Engineer: Which surface of the target does the binder cover?

Analyst: A mostly helical patch of the serine-protein kinase RsbW from Paenibacillus, with nonpolar side chains, an acidic stretch and an adjoining loop. The structures and binding outcomes here are all computed, not measured.

Engineer: The target sequence is MSAESGKEVRLSVPADAEHLDTIRLSLYGVAVRMGYSYESIEDLKVAVTEACNHALLQLENEAQARLCIVYAMNDEGLRVRIGAEQGVLKFGRAMEAAAPMESSKLGDTDASQLGLFLMQALVDEVLVASAEDGAEEIVLIKYRETQPG

The starting minibinder, our first parent, is MVRRLYLLLLEYARRGENRKIELVSKAGRRFILQAIRSGDTDYVIVEVKGKKLRFKLTEELIRRILRYVNQ

Backbone model:
Amino acid sequence: MSAESGKEVRLSVPADAEHLDTIRLSLYGVAVRMGYSYESIEDLKVAVTEACNHALLQLENEAQARLCIVYAMNDEGLRVRIGAEQGVLKFGRAMEAAAPMESSKLGDTDASQLGLFLMQALVDEVLVASAEDGAEEIVLIKYRETQPG
Amino acid sequence: MVRRLYLLLLEYARRGENRKIELVSKAGRRFILQAIRSGDTDYVIVEVKGKKLRFKLTEELIRRILRYVNQ
Repeated sequence: MSAESGKEVRLSVPADAEHLDTIRLSLYGVAVRMGYSYESIEDLKVAVTEACNHALLQLENEAQARLCIVYAMNDEGLRVRIGAEQGVLKFGRAMEAAAPMESSKLGDTDASQLGLFLMQALVDEVLVASAEDGAEEIVLIKYRETQPG
Repeated sequence: MVRRLYLLLLEYARRGENRKIELVSKAGRRFILQAIRSGDTDYVIVEVKGKKLRFKLTEELIRRILRYVNQ
């Protein structure tokens, strides 16, 4: 994990669905400032929402847990890191089960995995970072749009 | 309507048709659905922004897709 570059915005909210609107508003503000198109902003909103929904399900019995969102902005694009404080998240296996595929079977993907598929389909990269205790964070990456105005 | 779209896709899968159904969300995002039967199971391939994944064809899946379409 690289050190902060000074172009980061950090948000910590209780791990509750009632704060998803706050997260979406903060994402909108960051993405607009970076010049993303309306379509890309809506894609980011869906992807971040699905990542947060997945996280909230895992934290629903952790009374003190918080969602921690870090927006890192640079010339290559926007990185959105989603993790928890006072709670443990896992992303890796669910991400593999819902990963887009080109031509081979993935077995029995069901409706509950649609959100994680959309999360992966609507951004350019998805990374899972692990800590020593096995807790994971997910990093959603949307490349900067390169079209001349 | 969830039930109508589900039954249409089910019909396509069982008749072996290669037709694709395109749904466009309020934000302009395209969902492409293609029903397929493999073995004794009906599936739908969901494509968004060029990325594809095969799901079991169920009413629940269709309901969830339509929820995104109507956002």

What happens with A27H/F31Y, in a binder loop and strand 2?

Analyst: This mutant is predicted to bind more tightly. Ala27 touches the target's Glu42; the larger, polar His27 keeps that contact and reaches the target's Tyr38, forming a hydrogen bond. Phe31 rests against the target's Leu118, which Tyr31 only grazes. The histidine's reach may help, but neither change is isolated. Both carry forward in the new parent.

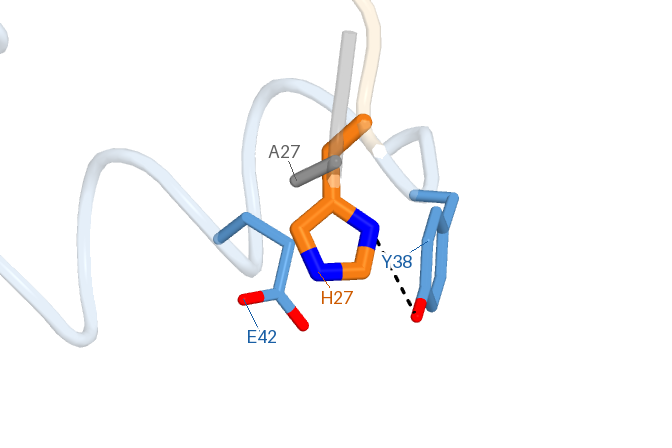
A27H beside the target's Tyr38 and Glu42, with the old side chain gray, the new one orange and target residues blue. Dashes in these pictures mark polar contacts in a single prediction; the text goes by what most predictions agree on, which may be fewer bonds.

Engineer: What about L61I, in the binder's helix 2?

Analyst: Predicted binding is weaker. Leu61 touches the target's Ala111, and Ile61 adds Leu114. The binder's Arg54 gains a backbone hydrogen bond to the target's Thr109, while its Phe55 loses Asp110. Those contacts don't explain the decline; perhaps a beta-branched side chain fits this helix less well.

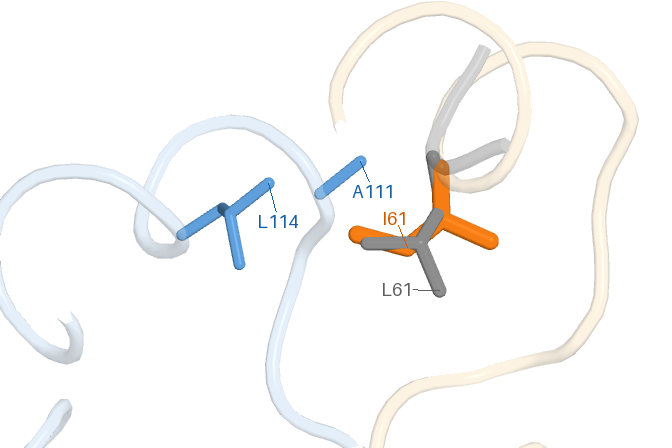
L61I with the target's Ala111 and Leu114.

Engineer: And R64K, in the same helix?

Analyst: It ranks level with the parent. Lysine keeps arginine's positive charge and its contact with the target's Ala111, adding a hydrogen bond to that backbone. Elsewhere, the binder's Arg29 loses its bond to the target's Glu42 backbone. Arg64 stays.

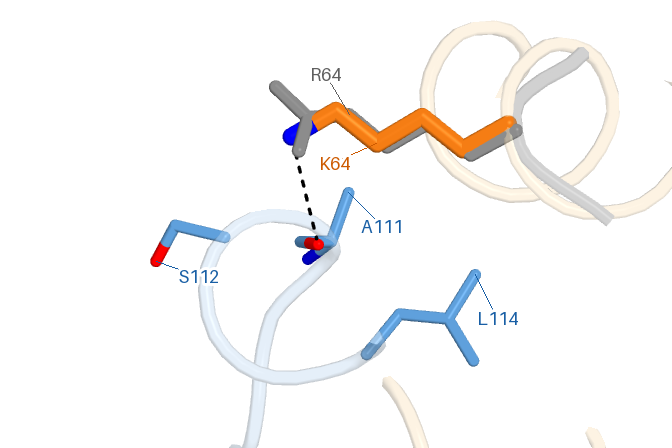
R64K with the target's Ala111, Ser112 and Leu114.

Engineer: How does K49Y fare, in the loop after strand 3?

Analyst: Predicted binding is about the same. Lys49 forms salt bridges with the target's Glu39 and Asp43, but sits near its like-charged Lys142. Tyr49 instead hydrogen-bonds to Asp43 and lies against it and Leu122. The binder's Arg29 loses its Glu42 backbone bond, and its Val48 loses Leu118. Gains and losses may cancel, and Lys49 remains.

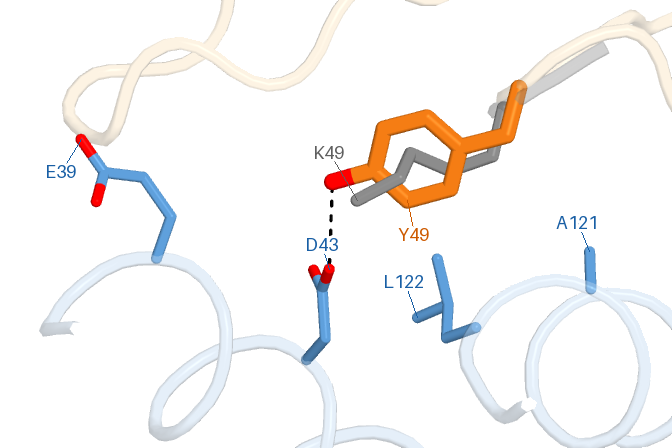
K49Y with the target's Glu39, Asp43, Ala121 and Leu122.

Engineer: What if the changes are combined as K49Y/L61I?

Analyst: The modelled interface deteriorates. Tyr49 replaces the salt bridges with hydrogen bonds to the target's Glu39 and Asp43, and Ile61 again adds Leu114. Among other shifts, the binder's Ile65 loses Leu114. Given the single mutants, the isoleucine is the likelier cause.

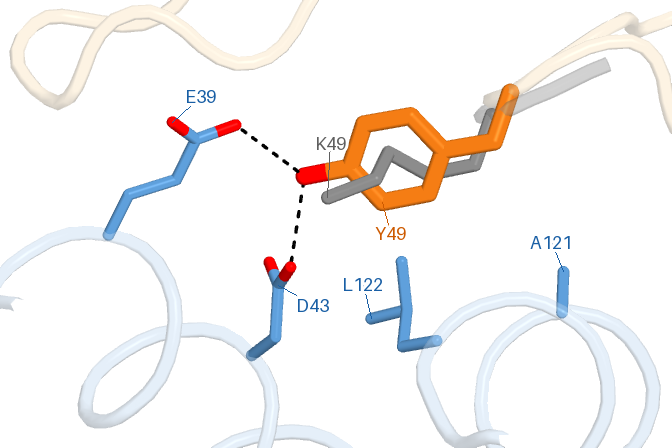
K49Y, from K49Y/L61I, with the target's Glu39, Asp43, Ala121 and Leu122.

Engineer: What comes of V48N/R64E, in strand 3 and helix 2?

Analyst: By the model, it is far less likely to bind. In the parent, Val48 meets the target's Leu118 and Arg64 meets Ala111. The mutant cannot be placed reliably, so its contacts are unknown. Asparagine puts a polar group by a nonpolar surface and glutamate reverses a charge; either could be responsible.

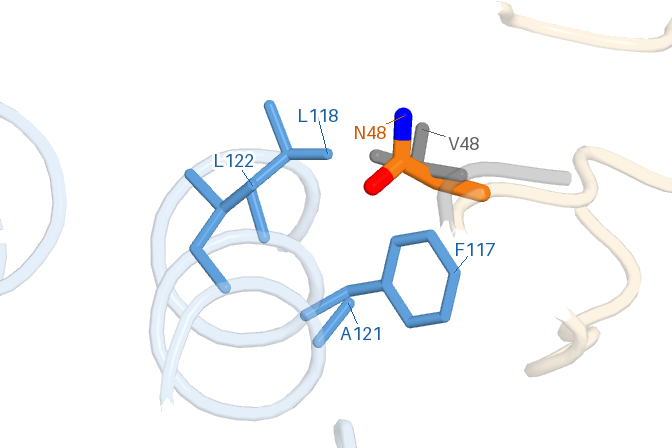
V48N, from V48N/R64E, with the target's Phe117, Leu118, Ala121 and Leu122.

Engineer: And L8K, in the binder's helix 1?

Analyst: Predicted binding is stronger. Neither leucine nor lysine makes lasting contact with the target, and the binder's His27 loses its hydrogen bond to Tyr38, so the contacts offer no explanation. An effect on the binder's fold or overall charge is conceivable. L8K joins A27H/F31Y in the parent.

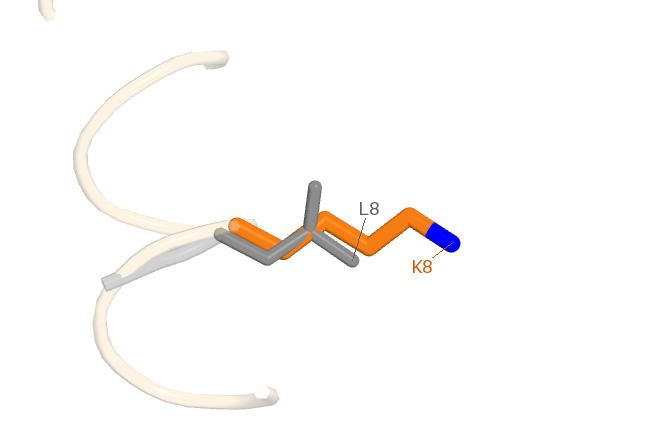
L8K, with no target residue near enough to be drawn.

Engineer: What does K56F/R64Q do, in strand 4 and helix 2?

Analyst: The ranking holds steady. Phe56 keeps lysine's backbone hydrogen bond with the target's Thr109 and lays its ring along Asp108, Thr109 and Asp110. Gln64 still touches Ala111 but lacks the backbone bond Arg64 makes in this parent, and the binder's Ile65 loses Leu114. Neither change is kept.

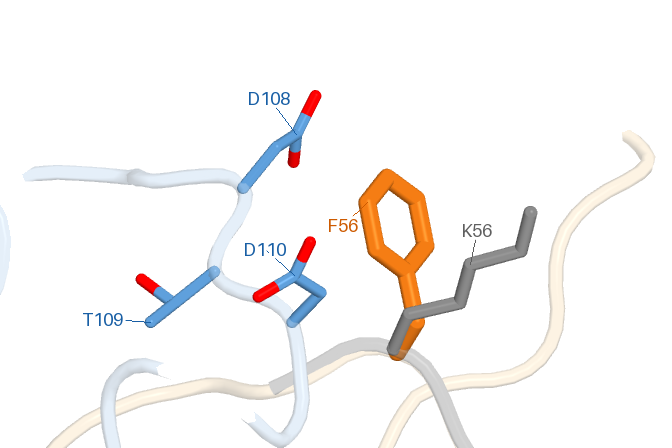
K56F, from K56F/R64Q, with the target's Asp108, Thr109 and Asp110.

Engineer: How about R54H, in strand 4?

Analyst: The modelled interface is no better or worse. Arg54 only brushes the target's Met101, Gly107 and Thr109. His54 settles against the target's Leu106, as does the binder's Tyr43. These contacts with the loop seem to add little.

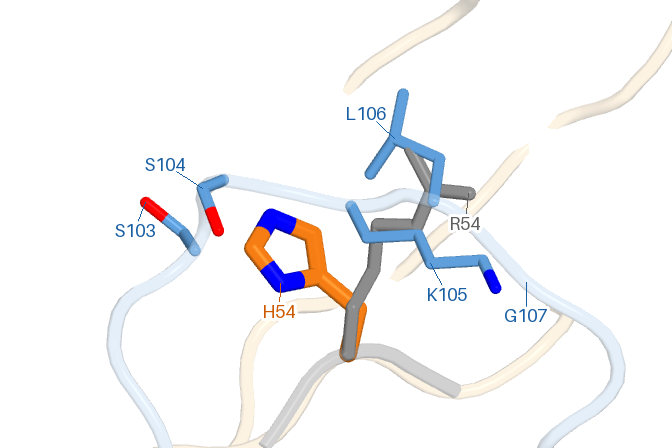
R54H with the target's loop from Ser103 to Gly107.

Engineer: And K52R, on the same strand?

Analyst: It is predicted to bind about as tightly as the parent. Both residues pair backbone to backbone with the target's Met101, a bond that needs no particular side chain. The binder's His27 regains its bond to Tyr38, to no evident benefit.

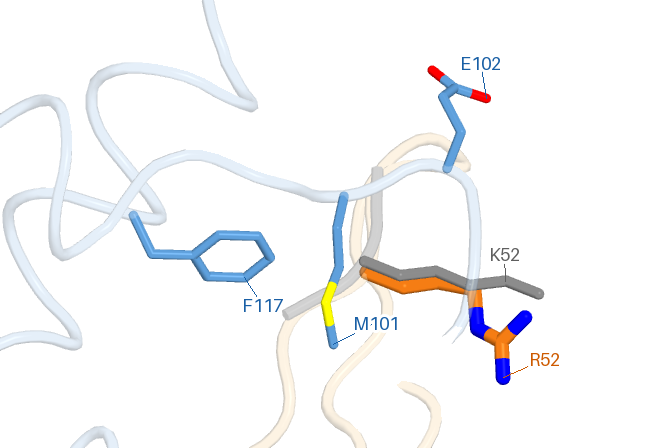
K52R with the target's Met101, Glu102 and Phe117.

Engineer: What about F55Y/K56R, also in strand 4?

Analyst: That mutant ranks far lower. Phe55 nestles among the target's Thr109, Asp110, Leu114 and Phe117; Tyr55 loses Phe117. Arg56 gains a salt bridge to Asp108 but gives up the backbone bond with Thr109. Despite some gains elsewhere, the binder's Leu61 and Ile65 both lose Leu114. The added hydroxyl may disturb a snug nonpolar fit, though Arg56 could also be responsible.

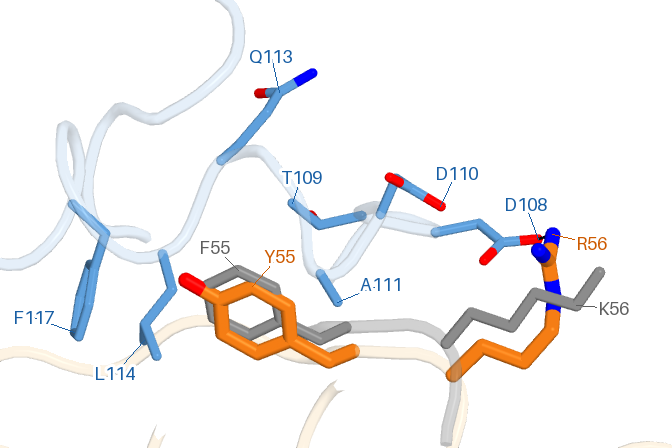
F55Y/K56R with the target's Asp108, Thr109, Asp110, Leu114 and Phe117.

Engineer: And F55R on its own?

Analyst: Predicted binding is much weaker. Arg55 hydrogen-bonds to the target's Gln113 and Ala97 backbone, abandoning the ring's contacts. The binder's Val46 also loses Phe117, and its Leu53 loses Ala98 and Thr109. This suggests that polar bonds cannot replace a nonpolar ring here. Phe55 stays.

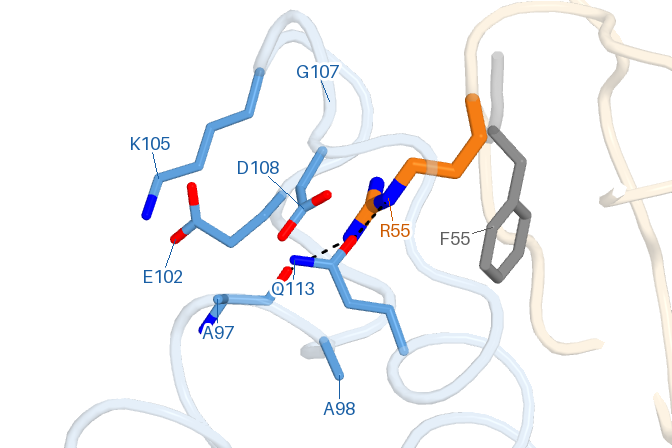
F55R with target residues including Ala97, Ala98 and Gln113.

Engineer: How does H27S/R54K do, in the loop and strand 4?

Analyst: It ranks about the same. The small Ser27 keeps histidine's contact with the target's Glu42 and touches Tyr38, while Lys54, much like arginine, only skims Thr109. The binder's Tyr31 and Lys49 gain Leu118 and Leu122 respectively. Histidine seems dispensable in this setting, but the parent keeps it.

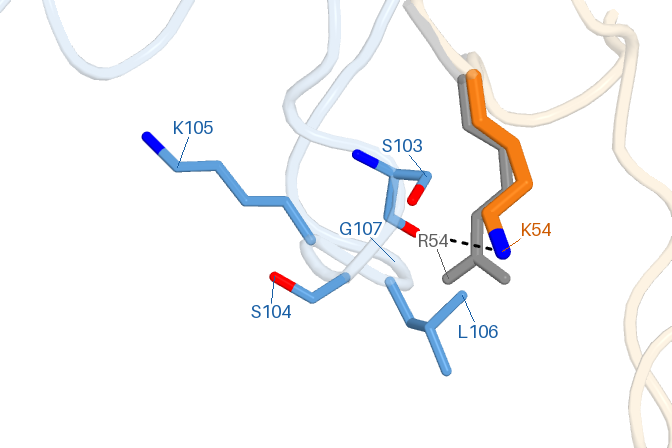
R54K, from H27S/R54K, with the target's loop from Ser103 to Gly107.

Engineer: And R54K alone?

Analyst: Predicted binding is essentially unchanged. Lys54 makes glancing contact with the target's Met101 and Thr109, and the binder's His27 bonds to Tyr38. With arginine, histidine and lysine faring alike, this side chain appears to carry little of the interface.

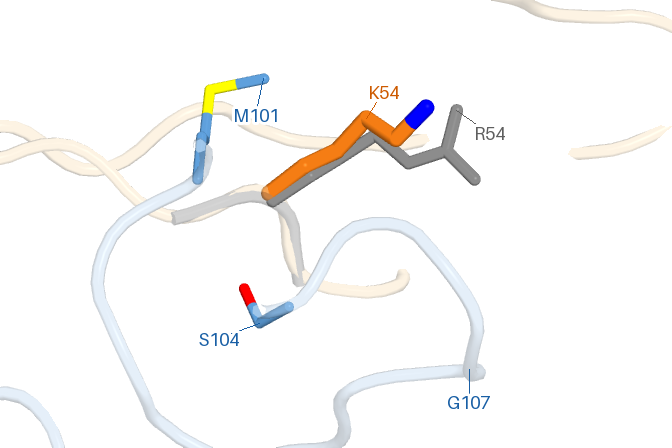
R54K with the target's Met101, Ser104 and Gly107.

Engineer: What does R64K do in the present parent?

Analyst: The modelled interface holds level. Lysine, like arginine, touches the target's Ala111 and donates a hydrogen bond to its backbone, so they look interchangeable. The bond from the binder's His27 to Tyr38 appears here too.

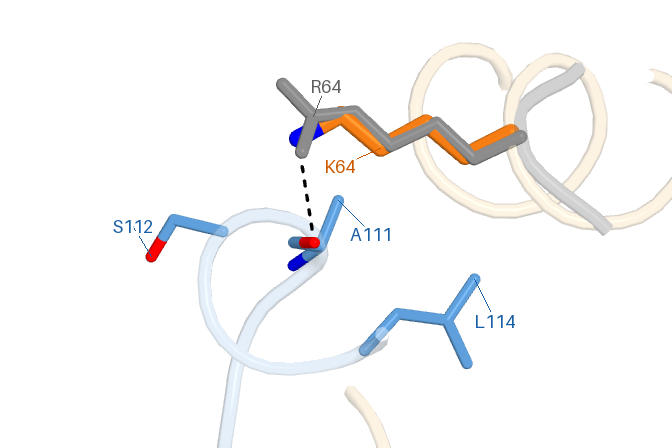
R64K with the target's Ala111, Ser112 and Leu114.

Engineer: What about R19E/R64L, in a binder loop and helix 2?

Analyst: By the model, it is about as likely to bind as the parent. Position 19 stays out of regular contact with the target under either charge. Leu64 cannot make arginine's hydrogen bond but still touches the target's Ala111, suggesting that the bond is optional.

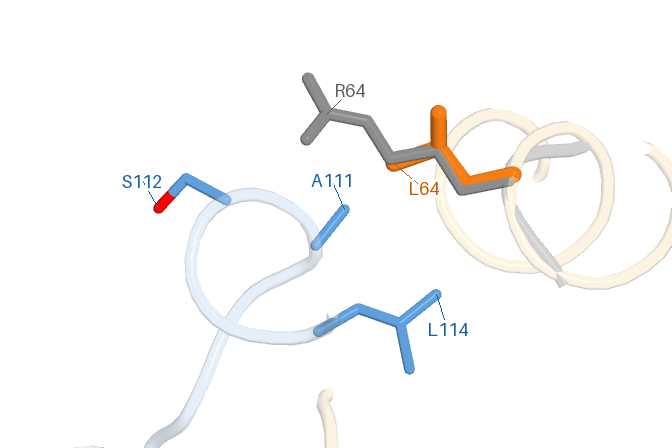
R64L, from R19E/R64L, with the target's Ala111, Ser112 and Leu114.

Engineer: And R29F, in strand 2?

Analyst: This mutant is predicted to bind more weakly. Arg29 forms a salt bridge with the target's Asp43 and leans on Leu122. Phe29 loses both and lies against Glu42 and Asp43. An uncharged ring probably suits those acids poorly, and new contacts from the binder's Val48, Lys49 and Lys52 don't compensate.

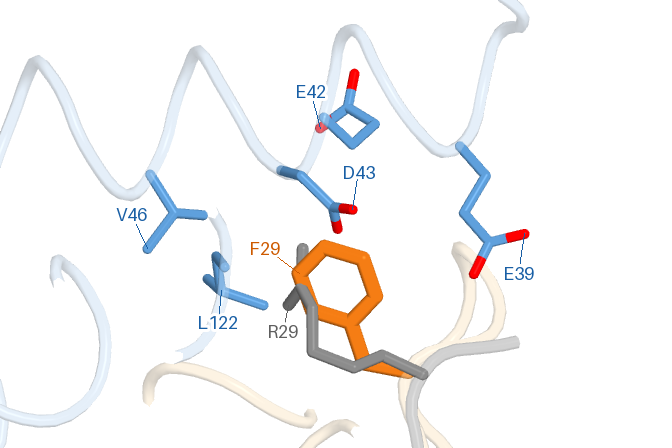
R29F with the target's Glu39, Glu42, Asp43, Val46 and Leu122.

Engineer: How does Y43F/E60D fare, in strand 3 and helix 2?

Analyst: Its rank hardly moves. The binder's Tyr43 grazes the target's Gly107, whereas Phe43, lacking the hydroxyl, rests against Asp108. The shorter Asp60 keeps glutamate's contact with Ala111. Elsewhere, the binder's Tyr31 gains Leu118 and its Leu61 loses Leu114, among other shifts. The parent stands.

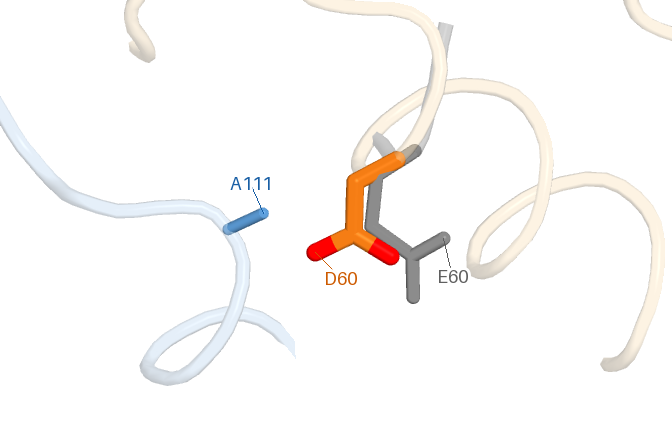
E60D, from Y43F/E60D, with the target's Ala111.

Engineer: What happens with L61S, in helix 2?

Analyst: The modelled interface deteriorates sharply. In this parent, Leu61 covers the target's Ala111 and Leu114; the small, polar Ser61 scarcely reaches Ala111. Strand 4 loosens too, with the binder's Lys51 losing Phe117 and its Leu53 and Lys56 losing Thr109. Since isoleucine also ranks lower, leucine's shape probably matters along with its nonpolar bulk.

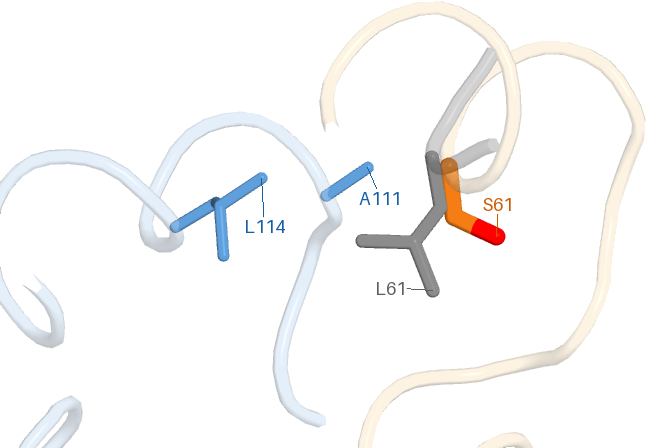
L61S with the target's Ala111 and Leu114.

Engineer: Which design comes out best overall?

Analyst: The one carrying L8K/A27H/F31Y. It ranks far higher than the start and its predicted interface is confident, though the contacts explain little of the gain.

Its sequence is MVRRLYLKLLEYARRGENRKIELVSKHGRRYILQAIRSGDTDYVIVEVKGKKLRFKLTEELIRRILRYVNQ

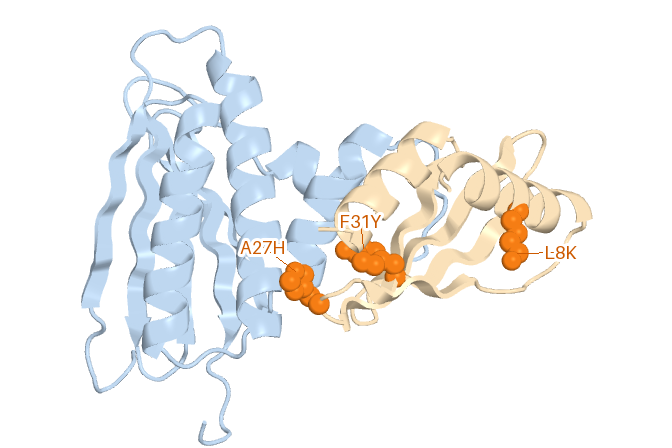
The final complex, with the target pale blue, the binder pale orange and the side chains that differ from the start as orange spheres.

Engineer: So what does this target want from a binder?

Analyst: The predictions favor nonpolar cover for the target's Leu114, Phe117 and Leu118, above all from phenylalanine at binder position 55 and leucine at 61. The binder's Val46, Val48, Leu53, Ile65 and Tyr68 complete that cover, with Tyr68 also hydrogen-bonding to the target's Glu50, though none is changed on its own.

At the acidic stretch, they favor arginine at binder position 29 against the target's Asp43, while position 49 accepts lysine or tyrosine. Along strand 4, the backbones of binder residues 52 and 56 pair with the target's Met101 and Thr109. Binder positions 54 and 64 tolerate several side chains, and lysine is preferred to leucine at 8, away from the interface.

The changes to avoid, by the model, are arginine at 55, serine or isoleucine at 61 and phenylalanine at 29, along with the pairs V48N/R64E and F55Y/K56R.